# Replacements in a nanobody against a NIPSNAP domain-containing protein

The target is a NIPSNAP domain-containing protein from Actinomycetota.

Target sequence: MKVTHTTQWQVKMGRQGDFLNVNRRAAEIHKRLGASEIKLLGALAGAPQSQWTYVMIFDDEAAFANAMVAMDTDQEWLALGAEFVVDPPAEATNSMLARDLLS

Starting nanobody, numbered sequentially along the chain: QVQLVESGGGMVQPGGSLRLSCAASGFTFDDGFMSWVRRAPGKGPEWVSTIMLINGKTTYAESVEGRFTISRDNAKNTLYLQMNSLKPEDTALYYCAKPRDELAFGGMSYWGQGTQVTVSS

Folding the sequences together gives this model.
Amino acid sequence: MKVTHTTQWQVKMGRQGDFLNVNRRAAEIHKRLGASEIKLLGALAGAPQSQWTYVMIFDDEAAFANAMVAMDTDQEWLALGAEFVVDPPAEATNSMLARDLLS
Amino acid sequence: QVQLVESGGGMVQPGGSLRLSCAASGFTFDDGFMSWVRRAPGKGPEWVSTIMLINGKTTYAESVEGRFTISRDNAKNTLYLQMNSLKPEDTALYYCAKPRDELAFGGMSYWGQGTQVTVSS
């Protein structure tokens, strides 16, 4: 059964381009580490335009767990994280890990 | 503050058994998942097994399936790895980890210090 992880982000005013670049880099890393699909969603309605949602899809719980563990020692991920924390373009506000009940 | 402390490692002969323990504190043992990860000499981390804390569902790396069993004791906040039919290639430093449920830059999963398992004649 597939699993989906989502992170909601509040993007800082004027930092949308920076955060877009961060997520492009993150998506490449997460796909290499086992994500089957990545999406980055901007609100059209029902939420502030500054709210973005980063979505990772994995084939199962094991694939997700392996990716999370692998990130802790992946040099590209650690470098991205070190850069991000200096002047973060966004703040994480919520996350969820869920099973895809239709998969 | 999350803390994870592994124990139970040691030296065994091929075919032998060990049980690893991971004492956990600083979070409720009823949400998310926990994993065992190993690092053999000169290699990067290799995922071994995961247990979903809410429902007890377990998953294993192909290399250990049928030989290793992950379990937990919620009353003691302790994760276990029963390792049977050990092979020389199982030699590694074994960590328990609490993988993050959320994506956060600059953060890491919580790891213990590791416990050494050595399988040799």
């Amino acid at each position: 059964m597939k699993v989906t992880h989502t992170t909601q982000w509040q993007v800082k005013m004027g930092r949308q381009g920076d955060f877009l670049n961060v997520n492009r880099r993150a998506a490449e890393i997460h796909k290499r580490l086992g994500a089957s699909e990545i999406k980055l969603l901007g609100a059209l309605a029902g939420a502030p335009q500054s709210q973005w949602t980063y979505v990772m899809i994995f084939d199962d719980e094991a694939a997700f767990a392996n990716a999370m563990v692998a990130m802790d020692t992946d040099q590209e991920w650690l470098a991205l994280g070190a850069e991000f924390v200096v002047d973060p373009p966004a703040e994480a506000t919520n996350s969820m890990l869920a099973r895809d009940l239709l998969s | 503050q999350v803390q994870l402390v592994e124990s139970g490692g040691g030296m065994v002969q091929p075919g032998g058994s060990l049980r690893l323990s991971c004492a956990a504190s600083g979070f409720t043992f009823d949400d998310g998942f926990m994993s065992w990860v190993r690092r053999a000499p000169g290699k990067g981390p290799e995922w071994v097994s995961t247990i979903m804390l809410i429902n007890g569902k377990t998953t294993y790396a192909e290399s250990v399936e049928g030989r290793f069993t992950i379990s937990r004791d919620n009353a003691k906040n302790t994760l276990y790895l029963q390792m049977n039919s050990l092979k020389p290639e199982d030699t590694a430093l074994y960590y328990c980890a609490k993988p993050r449920d959320e994506l956060a830059f600059g953060g890491m999963s919580y790891w213990g210090q590791g416990t050494q398992v050595t399988v040799s004649s």

Every structure and every effect on binding described here comes from computation, and none from experiment.

## Ser109Arg

Binder Ser109 lies in CDR3. Its contacts are unknown because the starting design, our first parent sequence, cannot be placed reliably on the target. How does Ser109Arg affect the favourability of binding?

Result: Predicted favourability goes down, and serine stays.

The mutant cannot be placed reliably either, so no contacts explain why the long, positive side chain fares worse.

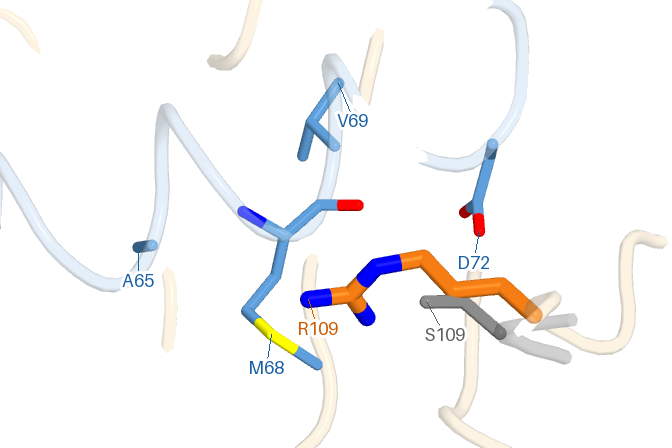
Ser109Arg with target Ala65, Met68, Val69 and Asp72; in close-ups the old side chain is gray, the new one orange and the target's residues blue. Only one of the repeated predictions is pictured each time, with dashes for its possible hydrogen bonds; the text counts only contacts that most of the models share.

## Met52Arg

Binder Met52 is a flexible, nonpolar CDR2 residue whose partners are likewise unknown. Does Met52Arg favour or disfavour binding?

Result: It is predicted to disfavour binding and is not kept.

The binding geometry remains uncertain. A charge may be unwelcome here, but there are no dependable contacts to check that against.

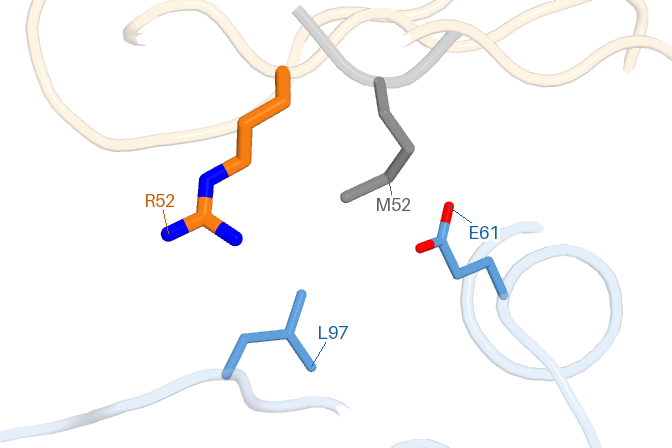
Met52Arg with target Glu61 and Leu97.

## Phe105Pro

Binder Phe105 is a large aromatic residue in CDR3, also without assignable contacts. If we introduce Phe105Pro, should we expect the binder to improve?

Result: Yes, a large improvement is expected. This mutant becomes the parent sequence.

The nanobody now takes a defined position, with Pro105 nestled against target Trp9, Trp77, Leu80 and Phe84. Proline's compact, nonpolar ring plausibly fits this hydrophobic cluster, and its restricted backbone may hold the loop in a suitable shape.

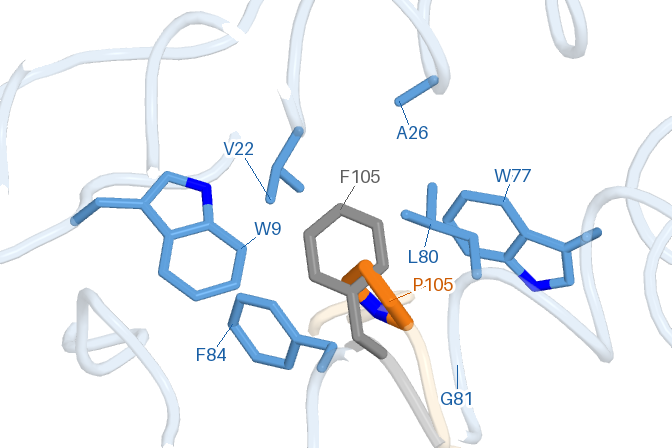
Phe105Pro with target residues including Trp9, Trp77, Leu80 and Phe84.

## Asp101Ala

In CDR3, binder Asp101 makes backbone hydrogen bonds to His5 and Ser95 in the target's strands. Suppose Asp101Ala is introduced. What happens to binding?

Result: It is predicted to weaken greatly, so aspartate stays.

The mutant no longer settles into a reliable position. Alanine can make the same backbone bonds, so those alone do not explain the loss. The aspartate side chain may help shape the loop that presents them.

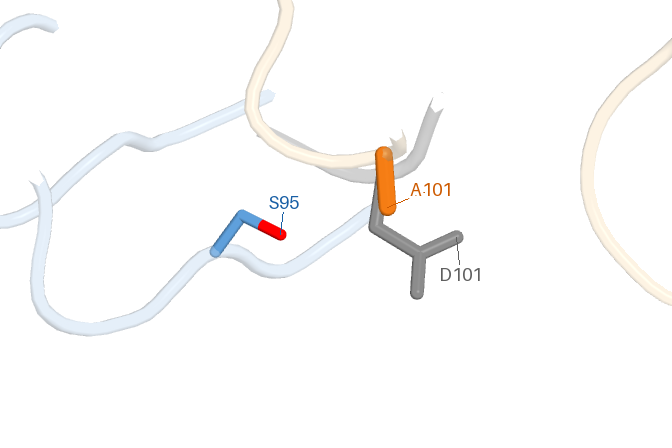
Asp101Ala with target Ser95.

## Asn55Asp

Binder Asn55, in CDR2, has no consistent contact with the target. What does Asn55Asp do to recognition of the target?

Result: Modelled recognition improves, and Asp55 joins Pro105 in the parent sequence.

Asp55 forms a salt bridge with target Arg99. Aspartate is nearly the same size as asparagine, so the gain probably comes from placing a negative charge beside a positive one.

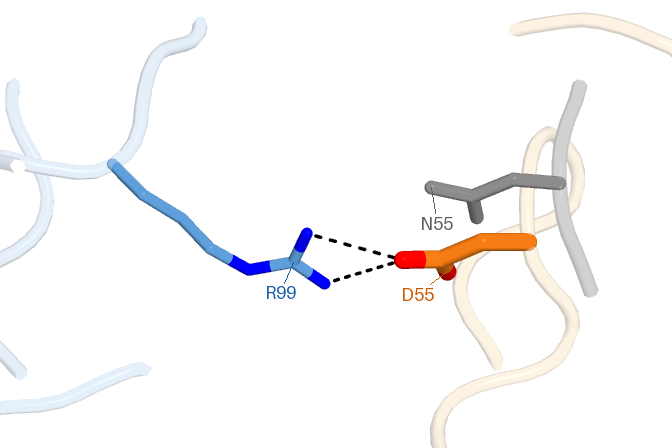
Asn55Asp with target Arg99.

## Asp55Gly

Binder Asp55 now pairs with target Arg99. If the Asp55Gly mutant were built, would it beat the parent sequence at binding?

Result: Probably not; it is predicted to fall short. Asp55 stays.

Glycine has no side chain and makes no lasting contact. Elsewhere, binder Glu102 gains a backbone hydrogen bond to target Thr7, while binder Pro45 loses contact with target Val69. With both asparagine and glycine trailing aspartate, the salt bridge is the likeliest explanation.

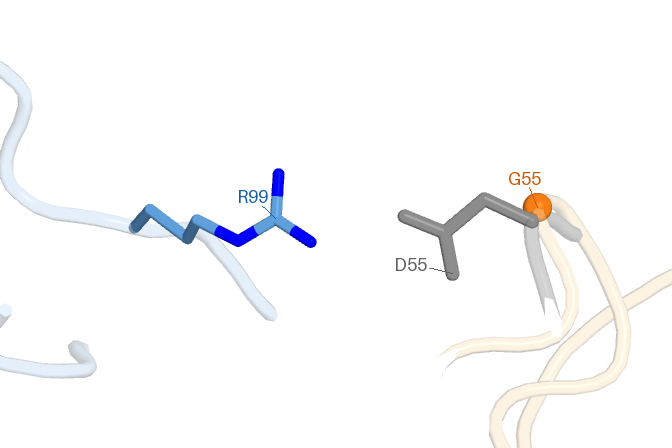
Asp55Gly with target Arg99.

## Pro105Asn

Binder Pro105 rests against target Trp9, Trp77, Leu80 and Phe84. How is the favourability of binding affected by Pro105Asn?

Result: Computed favourability drops sharply, and proline stays.

Asn105 only grazes target Trp9 and Trp77, and the nanobody shifts. Binder Met108 gains a backbone hydrogen bond to target Asp72, but binder Asp101 loses its bonds to target His5 and Ser95, and binder Met52 leaves target Leu97. A polar amide seems a poor anchor in this hydrophobic cluster, with consequences that reach as far as CDR2.

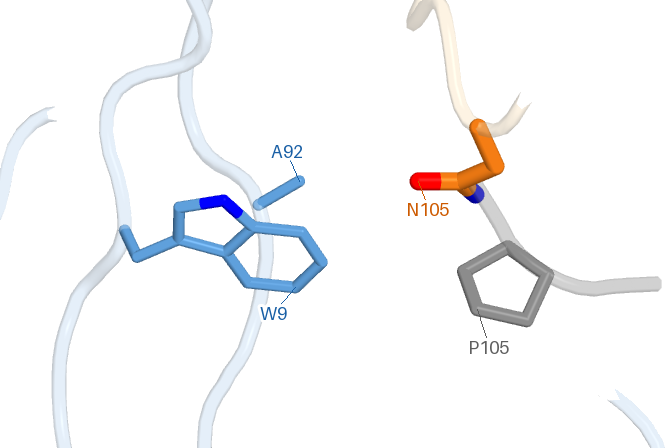
Pro105Asn with target Trp9 and Ala92, the old binder superimposed on the new pose.

## Gly106Ala

Binder Gly106, next to the CDR3 proline, lightly brushes Gly81 and Val85 on a target helix. Does Gly106Ala help or hinder binding?

Result: It is predicted to hinder binding, so glycine stays.

Ala106 just reaches target Val85. Binder Asp101 loses its backbone bond to target His5, and binder Met108 loses contact with target Asp72. The loop may need glycine's backbone freedom, or may lack room for a methyl group beside the helix.

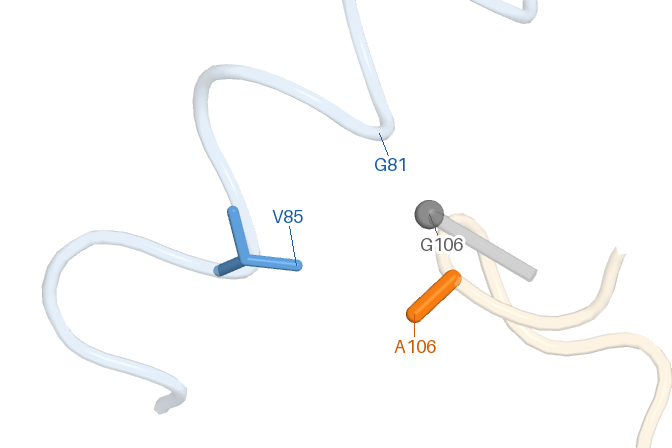
Gly106Ala with target Gly81 and Val85.

## Pro105Leu

The ring of binder Pro105 sits among target Trp9, Trp77, Leu80 and Phe84. Should we expect Pro105Leu to improve the binder?

Result: No, a decline is expected, and the parent sequence is unchanged.

Leu105 contacts target Trp77, Leu80, Gly81 and Phe84, but neither it nor binder Ala104 holds target Trp9. Binder Thr59 gains target Ala62, while binder Pro45 and Met52 lose target Val69 and Leu97, respectively. Hydrophobicity alone appears insufficient: proline's shape or rigidity probably matters too.

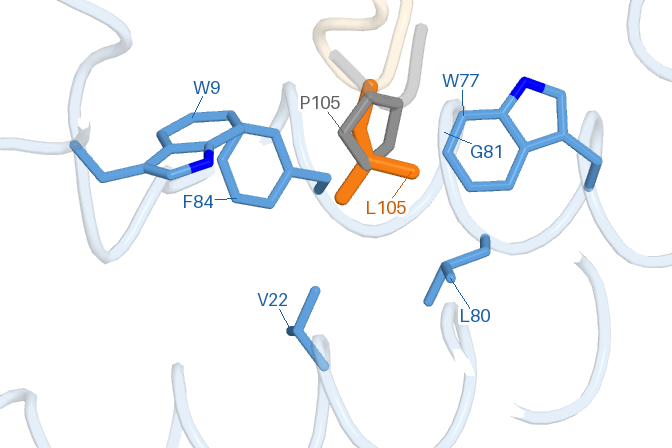
Pro105Leu with target residues including Trp9, Trp77, Leu80, Gly81 and Phe84.

## Met52Phe

In the current parent sequence, binder Met52 lies against target Glu61 and Leu97. Suppose we make Met52Phe. What happens to binding?

Result: It is predicted to improve. Phe52 is carried forward with Asp55 and Pro105.

Phe52 keeps both partners and also reaches target Phe64, although binder Pro45 loses contact with target Val69. A broad aromatic ring probably covers the nonpolar surface of target Phe64 and Leu97 better than methionine's slender chain does.

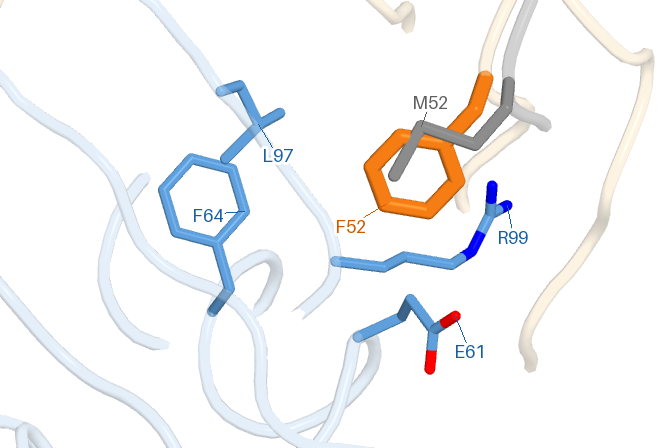
Met52Phe with target Glu61, Phe64, Leu97 and Arg99.

## Thr50Tyr

Binder Thr50, in CDR2, touches Ala65 on a target helix. How does Thr50Tyr affect recognition of the target?

Result: Predicted recognition suffers badly, and threonine stays.

Tyr50 still touches target Ala65, but binder Phe52 loses target Phe64 and binder Thr59 loses target Glu61. The much larger side chain may act as a wedge, holding its CDR2 neighbours away from the helix.

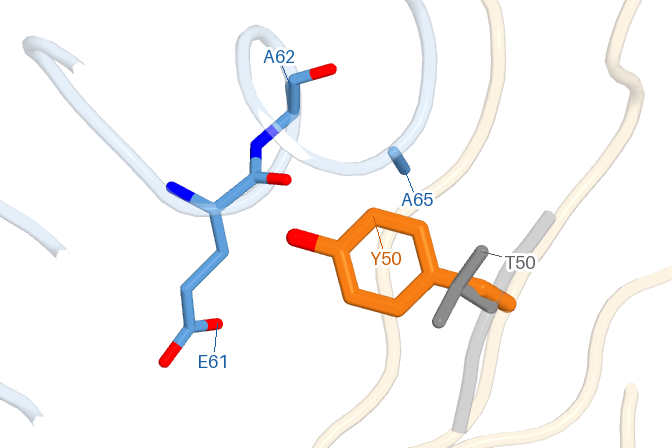
Thr50Tyr with target Glu61, Ala62 and Ala65.

## Leu103Ile

Binder Leu103, in CDR3, fits against target His5, Phe64 and Met68. Would a Leu103Ile mutant outdo the parent sequence at binding?

Result: Probably not; the two are predicted to be about even. Leucine stays.

Ile103 keeps those partners and adds target Met56 and Met71. This largely nonpolar site seems to accept either branching pattern, and touching more residues need not mean a better fit.

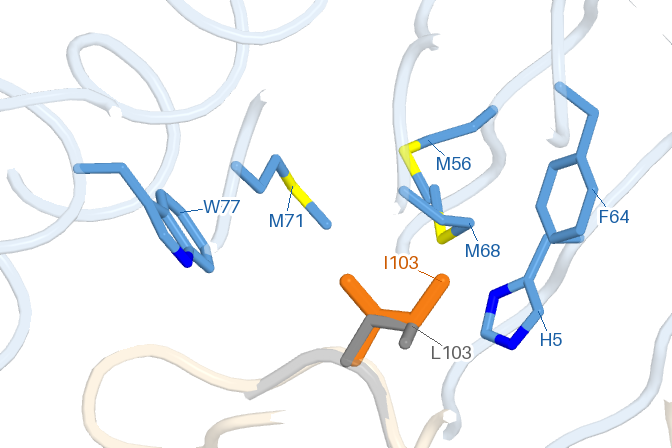
Leu103Ile with target His5, Met56, Phe64, Met68, Met71 and Trp77.

## Ala104Ser

Binder Ala104, in CDR3, leans on target Trp9. What does Ala104Ser do to the favourability of binding?

Result: Computed favourability is essentially unaffected, and alanine stays.

Ser104 makes the same contact. The two residues are similarly small, and the added hydroxyl apparently brings little benefit or cost.

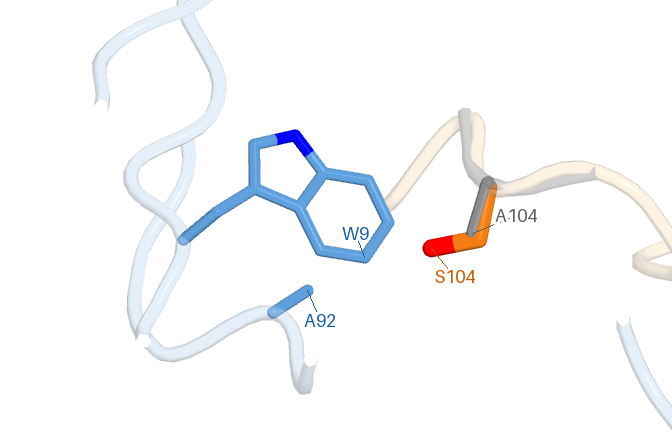
Ala104Ser with target Trp9 and Ala92.

## Pro105Ser

Binder Pro105 still contacts target Trp9, Trp77, Leu80 and Phe84. Does Pro105Ser favour or disfavour binding?

Result: It disfavours modelled binding, and proline stays.

The nanobody moves, leaving Ser105 out of the cluster and only skimming target Met68. Binder Met108 gains contacts with target Met68 and Val69 and a backbone hydrogen bond to target Asp72. Binder Asp101 loses its bonds to target His5 and Ser95, and binder Glu102 leaves target Ala92. Like asparagine, serine probably lacks the nonpolar surface and rigidity that keep the loop seated.

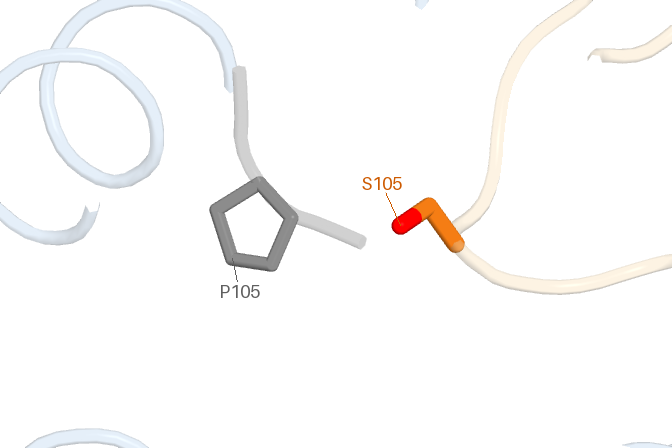
Pro105Ser, with the old binder superimposed on the new pose.

## Phe33Tyr

Binder Phe33, in CDR1, presses against target Phe64, Met68 and Leu97. If we introduce Phe33Tyr, should the binder improve?

Result: No meaningful change is expected, and phenylalanine stays.

Tyr33 keeps target Phe64 and Leu97 but not Met68. Binder Phe52 also loses target Phe64, and binder Asp101 its bond to target His5. The retained aromatic ring may be what counts, though the contacts do not explain why these losses cost so little.

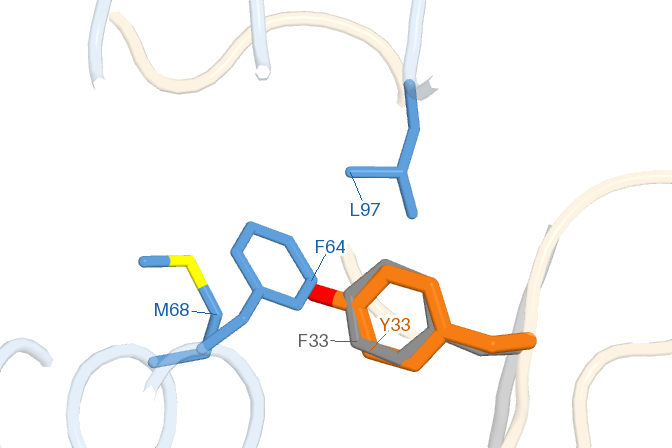
Phe33Tyr with target Phe64, Met68 and Leu97.

## Glu102Asn

Binder Glu102, in CDR3, lies against Ala92 on a target strand. What effect does Glu102Asn have on recognition?

Result: Predicted recognition looks essentially the same, and glutamate stays.

Asn102 makes only glancing contact with target Ala92 and Ser95, and binder Phe52 loses target Phe64. The glutamate has no salt bridge to the target, which may be why its charge is dispensable.

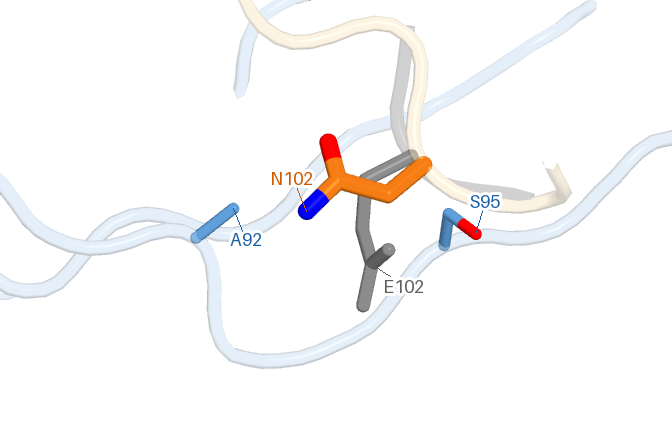
Glu102Asn with target Ala92 and Ser95.

## Phe52Glu

Binder Phe52 contacts target Glu61, Phe64 and Leu97. Assuming the Phe52Glu mutant were built, would it beat the parent sequence?

Result: Probably not; its predicted binding falls far short. Phenylalanine stays.

Glu52 forms a salt bridge with target Arg99 but also sits near the negative charge of target Glu61. The ring's packing is gone, and binder Thr59 loses contact with target Glu61. Repulsion and lost nonpolar contact likely outweigh the new pairing. Arginine also fares worse than methionine here, in the starting design, which suggests that neither charge suits this position.

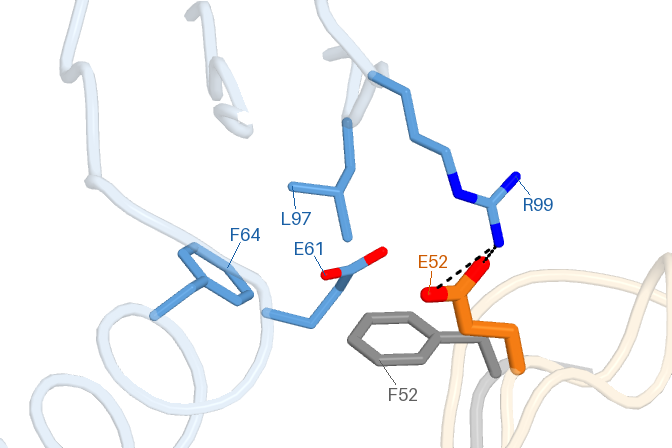
Phe52Glu with target Glu61, Phe64, Leu97 and Arg99.

## Phe105Pro, Asn55Asp and Met52Phe together

The best design of the series carries these three replacements and is predicted to bind far better than the start, with a confidently modelled interface.

Final sequence: QVQLVESGGGMVQPGGSLRLSCAASGFTFDDGFMSWVRRAPGKGPEWVSTIFLIDGKTTYAESVEGRFTISRDNAKNTLYLQMNSLKPEDTALYYCAKPRDELAPGGMSYWGQGTQVTVSS

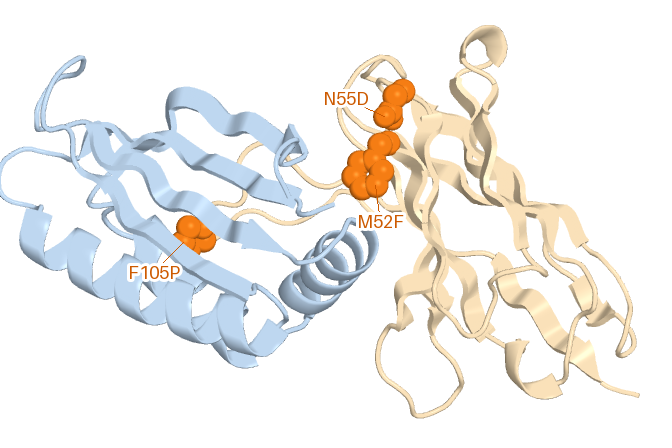
The whole final complex, with the target pale blue, the binder pale orange and the side chains that differ from the start as orange spheres.

## What this target wants from a binder

In CDR3, the predictions favour proline at binder position 105, set against target Trp9, Trp77, Leu80 and Phe84. They also favour binder Asp101, with its backbone bonds to target His5 and Ser95, and glycine at 106. The intervening binder positions are more forgiving, accepting glutamate or asparagine at 102, leucine or isoleucine at 103, and alanine or serine at 104.

Over target Phe64 and Leu97, the predictions favour aromatic rings: phenylalanine at binder position 52, and phenylalanine or tyrosine at 33. Nearby, they favour aspartate at binder position 55 to pair with target Arg99, and the compact threonine at 50 against target Ala65.

Other contacts complete the modelled interface, though their individual worth is not established. Binder framework residues Val37, Pro45 and Trp47 meet the target's helical surface between Ala62 and Thr73. Binder Lys57 forms a salt bridge with target Glu61, and binder Ser109 and Trp111 hydrogen-bond to target Asp72.

On the binder, the predictions argue against polar or larger side chains at 105, alanine at 101 or 106, a bulky ring at 50, charge at 52, loss of the negative charge at 55 and, from the starting design alone, arginine at 109.